Biochemist: Which surface does this 66-residue minibinder cover on its target, a tetratricopeptide repeat protein from Endozoicomonas?

The target sequence: MKRLIPLLFAVLLTGCAGSGQIAYISPSILGGGSPYSDRSDAVGTLLDQAWNAMAEDELSRAGSALSRAMRISPTDPSVYYLMAQLRKEQGQYDQARELAGRALSLGPNHGLKRQLNAFLANLG

The starting binder: SYKAFLARIKYGIMGRIMSRIRADERELERVPPGSPRARELRREIAELERLLPRVDIIFAELRAAA

A model of the two together, with the target as the first chain:
């Protein structure tokens, strides 16, 4: 058990690339904000809330925030990406795959498209 | 709980990786497309994108071991 945590950090450190080096674990990672915290719009606020809820293993709360986000912006690919992540956390892999596919069909930018493709490949 | 602890660490790491990718993409928009800096940024983004699913896998294994 205790060896796995240092081993995990060592594997991340040996990632080599500049950002793999930035993934070097520091105490500030544990307090880091969501990747949506700099969006000031209503959907961005809900995505931030959903991310933080998932970080607390509060999957129902994340689902509520994402449902509201989808009602406000039913064509935002980021909403479907995070819903897919939530379904994966819930063990609902077929639904996660469908939601990621919907996100791809909504014309995401190149970065989100790459993240969606990587997400789908990881689902197996 | 242990599951909540792992989730906090997992999403903390993933959040930093995703935020760095976004920052690199913003800089990439500001630099000349064929410049050495643009190639460096694309390489870093690609490496971060490969790292991101490994975080998921590692934490899935840790949760299964609990």
């Amino acid at each position: 058990m205790k060896r796995l945590i240092p081993l995990l950090f060592a594997v991340l450190l040996t990632g080599c690339a500049g950002s793999g080096q930035i993934a070097y674990i520091s105490p500030s990672i544990l307090g880091g904000g969501s990747p949506y915290s700099d969006r000031s719009d209503a959907v961005g606020t809900l995505l931030d809330q959903a991310w933080n809820a998932m970080a607390e293993d509060e999957l129902s709360r994340a689902g509520s925030a994402l449902s509201r986000a989808m009602r406000i912006s039913p064509t935002d690919p980021s909403v479907y990406y995070l819903m897919a992540q939530l379904r994966k956390e819930q063990g609902q892999y077929d639904q996660a795959r469908e939601l990621a596919g919907r996100a791809l069909s909504l014309g995401p930018n190149h970065g989100l498209k790459r993240q969606l493709n990587a997400f789908l490949a990881n689902l197996g | 709980s242990y599951k909540a602890f792992l989730a906090r660490i997992k999403y903390g790491i993933m959040g930093r990786i995703m935020s760095r990718i976004r920052a690199d993409e913003r800089e990439l928009e500001r630099v000349p497309p064929g410049s050495p800096r643009a190639r460096e940024l694309r390489r870093e983004i690609a490496e971060l994108e490969r790292l991101l699913p490994r975080v998921d896998i590692i934490f899935a294994e840790l949760r299964a071991a609990a």

Structural biologist: Its two helices cover target Trp51, Met54 and Ala55, the Pro35 loop, charged Lys88, Glu89 and Arg114, and part of the greasy N-terminal helix. Every structure and binding outcome here is a computer prediction, not a measurement.

Biochemist: The first candidate changes binder Glu44 to Ile and Leu51 to Phe.

Structural biologist: The originals graze target Ser19 and Leu12, respectively. Predicted affinity holds steady. Phe51 rests on target Gly15 and Cys16 to no evident benefit, and the starting binder remains the working design.

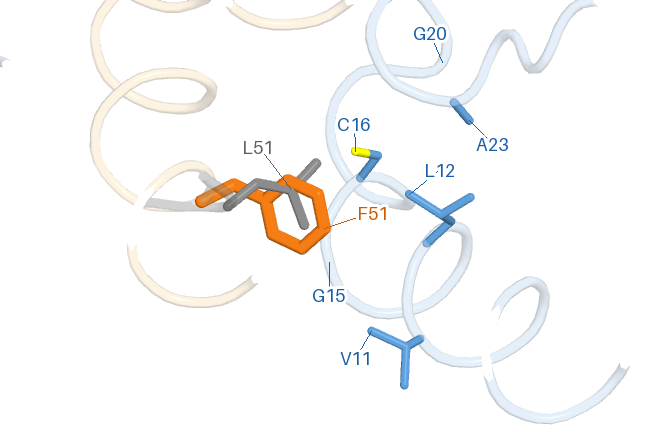
Binder Leu51 to Phe near target Gly15 and Cys16, with the old side chain gray, the new orange and target residues blue. In every panel, a dashed line is a polar contact in that particular model; the text counts only contacts that most of the models share.

Biochemist: What about Ala7 to Met with Met18 to Arg?

Structural biologist: Ala7 touches target Ala55; Met18 lies against target Pro35 and Trp51. Predicted affinity rises, making this the working design. The binder shifts, and Met7 reaches target Asp57 and Glu89. Arg18 keeps both neighbors, adds target Tyr81 and hydrogen-bonds to target Tyr36. Either longer reach could explain the gain.

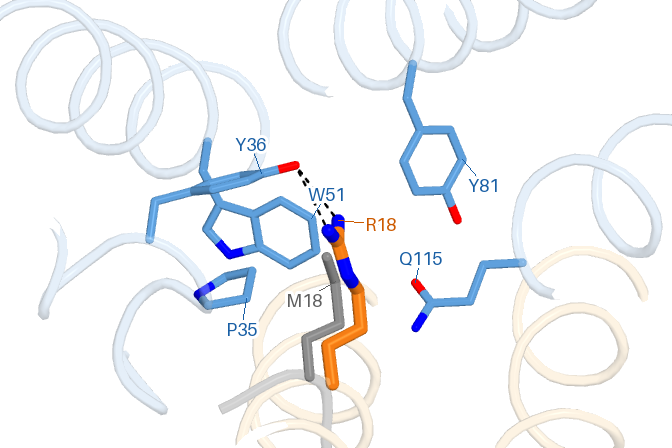
Binder Met18 to Arg beside target Pro35, Tyr36 and Trp51.

Biochemist: Tyr11 to Lys, Pro53 to Asp and Leu62 to Ile?

Structural biologist: Tyr11 nestles against target Trp51, Met54 and Ala55 and hydrogen-bonds to target Gln85 and Glu89. Pro53 meets target Asn122; Leu62 brushes target Leu4. By the model, this candidate is far less likely to bind. No reliable arrangement emerges, though a charge replacing the well-packed ring is a plausible cause.

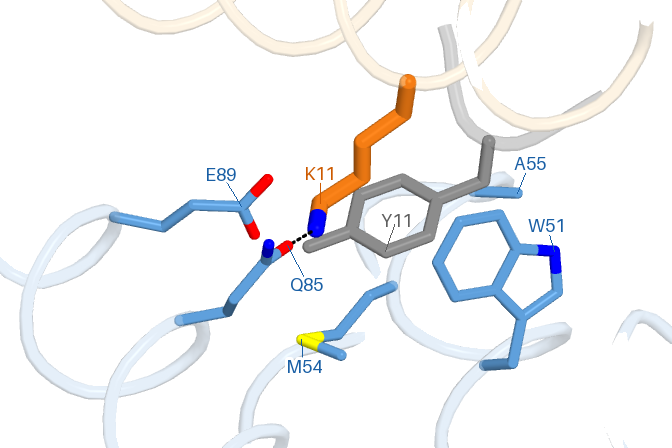
Binder Tyr11 to Lys by target Trp51, Met54 and Glu89.

Biochemist: Arg16 to Leu with Arg63 to Lys?

Structural biologist: Arg16 skims target Gly32, and Arg63 has no lasting partner. Predicted binding is weaker. Neither replacement holds a contact, but the binder moves and its Arg18 leaves target Tyr81, which may contribute.

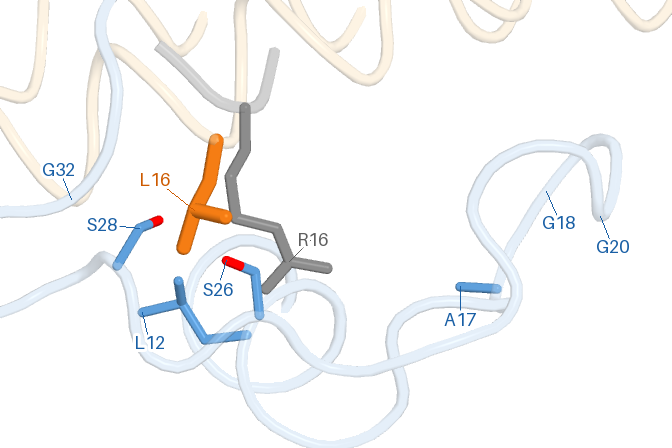
Binder Arg16 to Leu near target Ser28 and Gly32.

Biochemist: And Arg16 to Leu with Tyr11 to Trp?

Structural biologist: That replaces the marginal arginine and the ring beside target Trp51. Predicted affinity falls sharply. Leu16 finds target Ile29, and Trp11 stays packed but lacks tyrosine's hydrogen bonds. The shifted binder also loses the salt bridge from its Arg8 to target Glu56; these polar losses may matter.

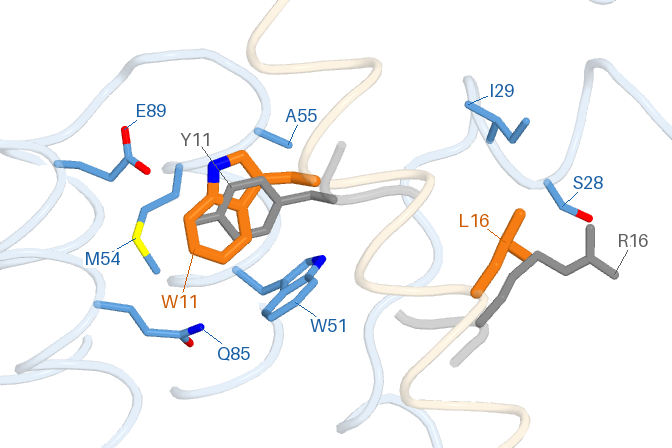
Binder Tyr11 to Trp and Arg16 to Leu, with target Trp51, Glu89 and Ile29.

Biochemist: Glu49 to His and Asp56 to Leu?

Structural biologist: These acids pair with target Arg114 and Lys88, respectively. Predicted affinity decreases steeply. His49 still hydrogen-bonds to the arginine and Leu56 touches target Asn122, but both salt bridges vanish, as does binder Glu25's bridge to target Arg114. Uncompensated target charges are the likely cost.

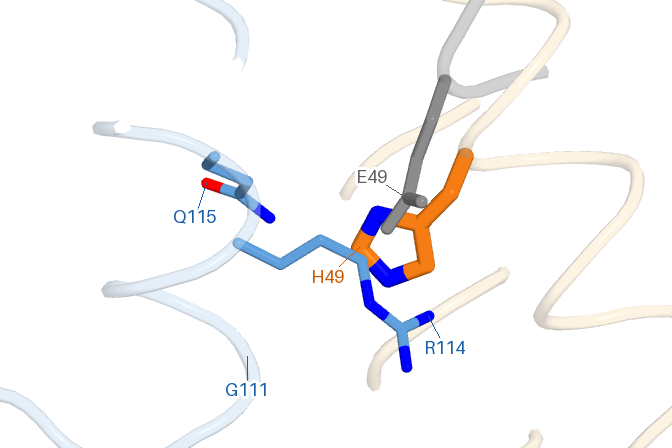
Binder Glu49 to His beside target Arg114.

Biochemist: How about Arg20 to Gly and Ile58 to Met?

Structural biologist: Arg20 grazes target Ala17, while Ile58 has no consistent contact. Predicted binding is about the same. Met58 settles on target Leu8, but binder Arg22 loses its hydrogen bond to the target Pro35 backbone, perhaps an even trade.

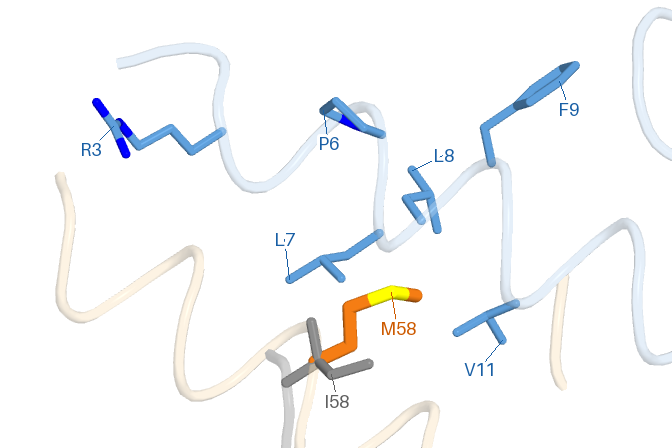
Binder Ile58 to Met near target Leu7 and Leu8.

Biochemist: Met7 to Ala, Tyr11 to Trp and Pro53 to Val?

Structural biologist: Met7 touches target Asp57 and Glu89, Tyr11 the target's Trp51 patch, and Pro53 target Asn122. Predicted affinity hardly moves. Ala7 retains only Asp57, Val53 keeps Asn122, and Trp11 gains a backbone hydrogen bond with target Trp51. Tryptophan is thus tolerable here, possibly because the smaller Ala7 leaves room.

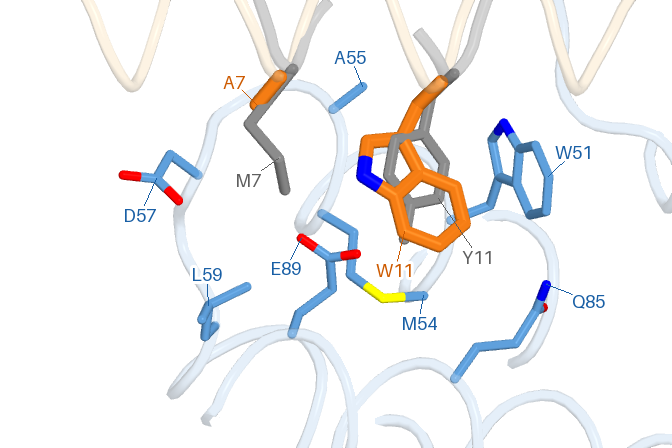
Binder Met7 to Ala and Tyr11 to Trp, with target Trp51, Asp57 and Glu89.

Biochemist: Lys10 to Arg with Leu48 to Lys?

Structural biologist: Lys10 forms a salt bridge with target Glu89; Leu48 leans on target Thr14. Predicted binding is much weaker. Arg10 keeps the bridge but approaches target Lys88, while Lys48 loses contact. Repulsion, lost packing or both could be responsible.

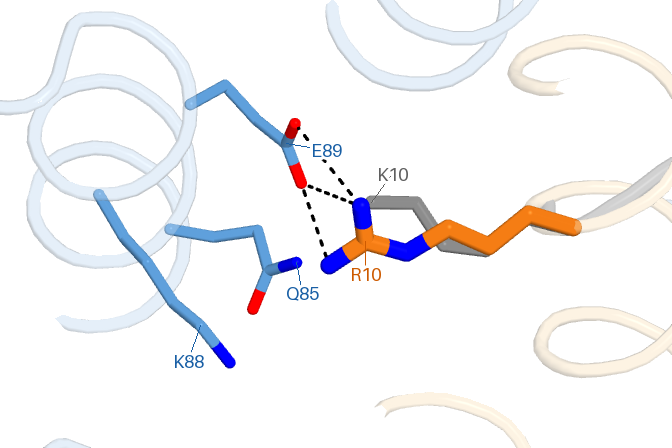
Binder Lys10 to Arg beside target Lys88 and Glu89.

Biochemist: Met7 to Tyr, Leu48 to Tyr and Leu62 to Met?

Structural biologist: The originals touch target Asp57 and Glu89, target Thr14 and, faintly, target Leu4, respectively. The model makes binding far less likely. Tyr7 hydrogen-bonds to target Glu89, but the other two lose touch. Both candidates replacing Leu48 suffer, hinting that its packing matters, though neither isolates it.

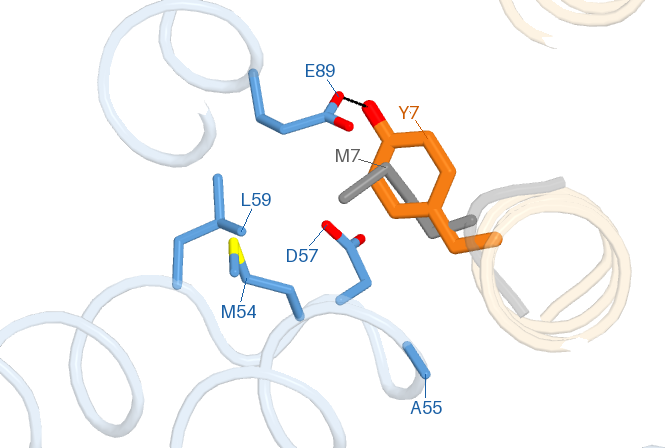
Binder Met7 to Tyr near target Asp57 and Glu89.

Biochemist: Tyr11 to Gln, Arg22 to Tyr and Glu49 to Gln?

Structural biologist: Besides Tyr11's ring and hydrogen bonds, this involves Arg22's hold on target Pro35 and Asp38, and Glu49's bridge to target Arg114. Predicted affinity falls a long way. Gln11 misses target Gln85 and Glu89, Tyr22 only brushes Asp38, and Gln49 hydrogen-bonds without pairing charges. These losses probably add up.

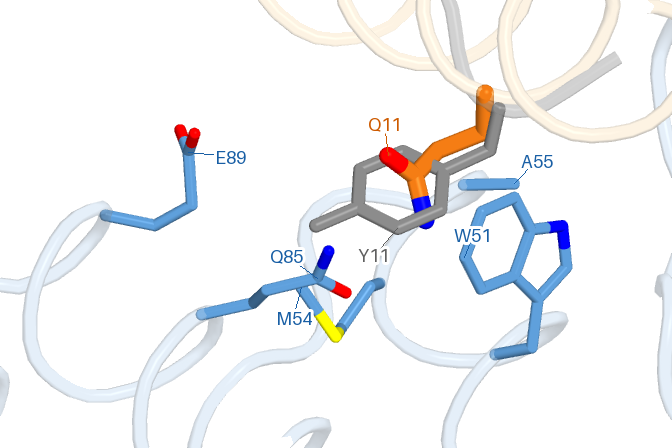
Binder Tyr11 to Gln among target Trp51, Gln85 and Glu89.

Biochemist: Ala4 to Tyr and Gly15 to Tyr?

Structural biologist: Ala4 lightly touches target Ala55 through Asp57, and Gly15 target Gly33, Pro35 and Trp51. Predicted affinity stays level. Tyr4 lies on target Glu56, and Tyr15 covers target Gly33 through Pro35, plus Trp51. Binder Arg22 loses its hydrogen bond and salt bridge, perhaps cancelling the added packing.

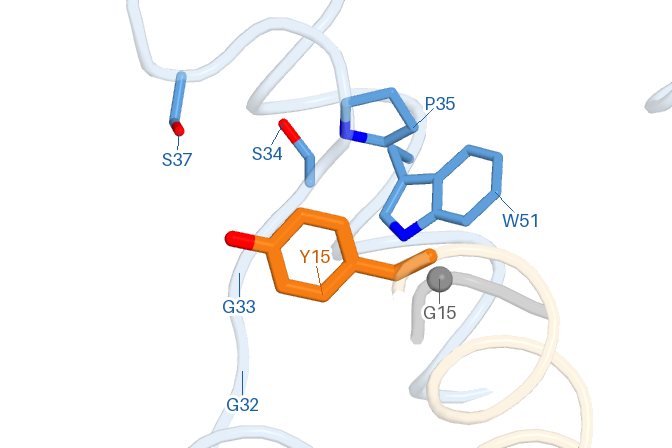
Binder Gly15 to Tyr by target Gly33, Pro35 and Trp51.

Biochemist: Lys10 to Gln, Met14 to Leu and Pro53 to Leu?

Structural biologist: These contact target Glu89, Trp51 and Asn122, respectively. Predicted binding is essentially unchanged. Gln10 gives up the salt bridge, which seems dispensable here. Leu14 preserves the nonpolar contact, and Leu53 adds target Ala118.

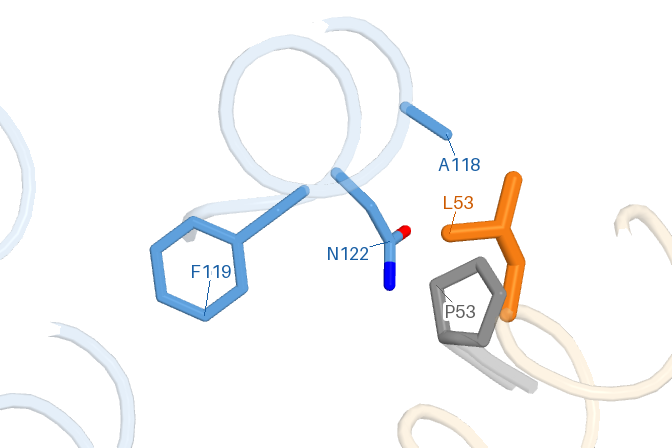
Binder Pro53 to Leu near target Ala118 and Asn122.

Biochemist: Met7 to Glu with Arg18 to Asp?

Structural biologist: Met7 lies by target Asp57 and Glu89; Arg18 spans target Pro35, Tyr36, Trp51 and Tyr81. Predicted affinity decreases drastically. No dependable complex forms. Glu7 would presumably repel the target's acids, while Asp18 is probably too short to replace arginine's packing.

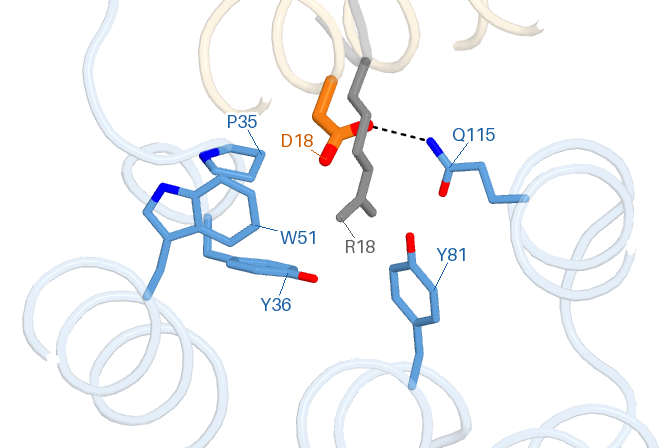
Binder Arg18 to Asp near target Pro35, Tyr36 and Trp51.

Biochemist: Gly12 to Asp and Glu25 to Asp?

Structural biologist: Gly12 skims target Ile29 and Gly32, and Glu25 pairs with target Arg114. By the model, binding is about as likely as before. Asp12 meets target Leu30, and Asp25 keeps the bridge, so the shorter acid apparently suffices.

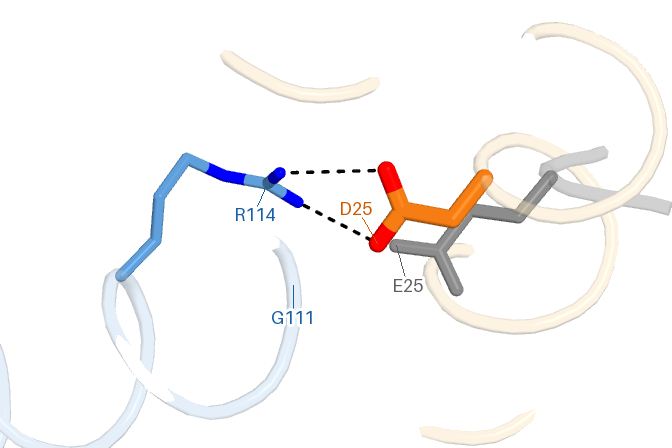
Binder Glu25 to Asp beside target Arg114.

Biochemist: Lys3 to Arg, Lys10 to His and Arg16 to Leu?

Structural biologist: The lysines pair with target Asp57 and Glu89, respectively; Arg16 grazes target Gly32. Predicted affinity increases, and this becomes the working design. Arg3 keeps its bridge, His10 just brushes Glu89, and Leu16 skims target Ser28 and Ile29. Binder Leu52 gains target Gln115, while binder Arg8 loses its bridge. Those two shifts also accompanied an earlier large drop, so the contacts leave this gain unexplained.

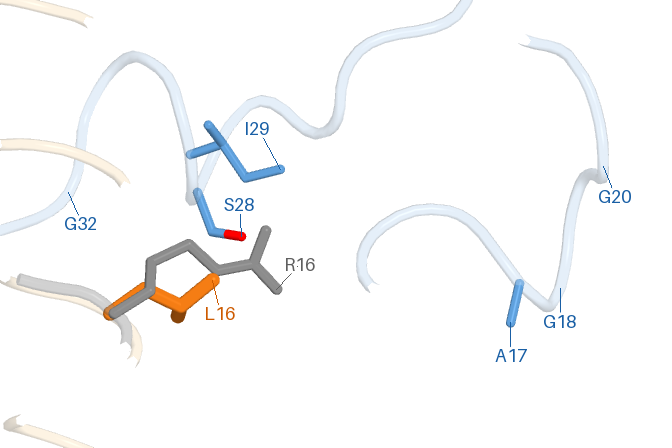
Binder Arg16 to Leu near target Ser28 and Ile29.

Biochemist: Arg22 to Gln and Arg63 to Lys?

Structural biologist: In this working design, they form salt bridges with target Asp38 and Glu89, respectively. Predicted binding is stronger, so both changes stay. Lys63 keeps its bridge, and Gln22 packs against target Pro35 and hydrogen-bonds to its backbone. Binder Arg3 gains target Glu89 and binder Arg18 bonds to target Gln115, plausibly outweighing lost contacts with target Gln85.

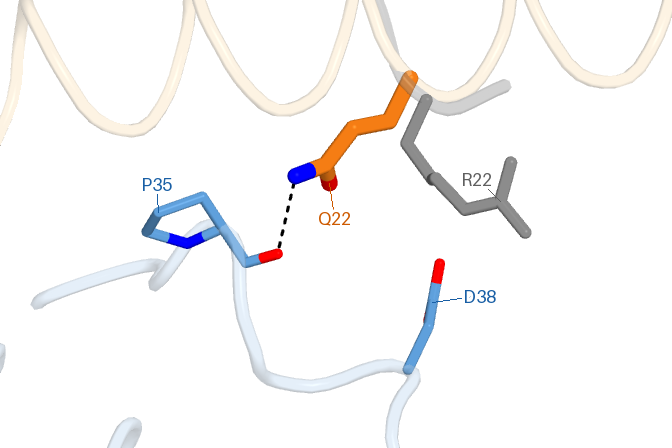
Binder Arg22 to Gln beside target Pro35 and Asp38.

Biochemist: Where does that leave the binder?

Structural biologist: That candidate is the best overall, with a confidently modelled interface and far stronger predicted binding than the start. It carries Arg3, Met7, His10, Leu16, Arg18, Gln22 and Lys63.

Its sequence: SYRAFLMRIHYGIMGLIRSRIQADERELERVPPGSPRARELRREIAELERLLPRVDIIFAELKAAA

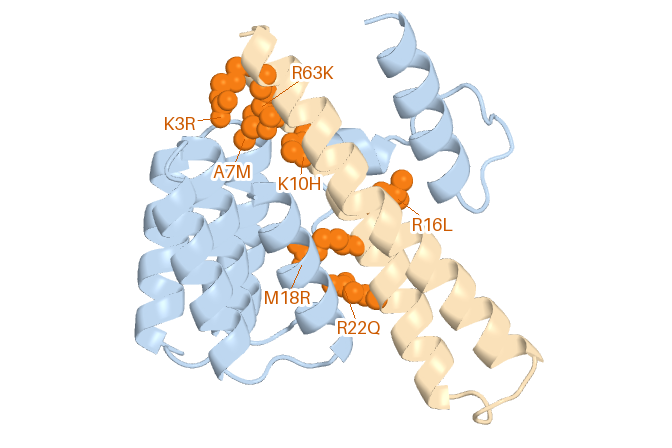
The final complex, target pale blue and binder pale orange, with side chains that differ from the start as orange spheres.

Biochemist: So what does this target want?

Structural biologist: The predictions favor nonpolar packing around target Trp51: an aromatic at binder position 11, preferably tyrosine bonding to target Glu89, with Met7 and Met14 nearby. Binder Arg18 and Gln22 supply packing and hydrogen bonds at the target's Pro35 loop. Acids at binder 25, 49 and 56 suit target Arg114 and Lys88, while bases at binder 3 and 63 suit target Asp57 and Glu89.

Most changes came in groups, so individual blame is tentative. Still, the predictions argue against acids at binder 7 and 18, lysine or glutamine at 11, neutralizing 49 and 56, and replacing Leu48. Extra bulk at the edges brings no evident predicted gain.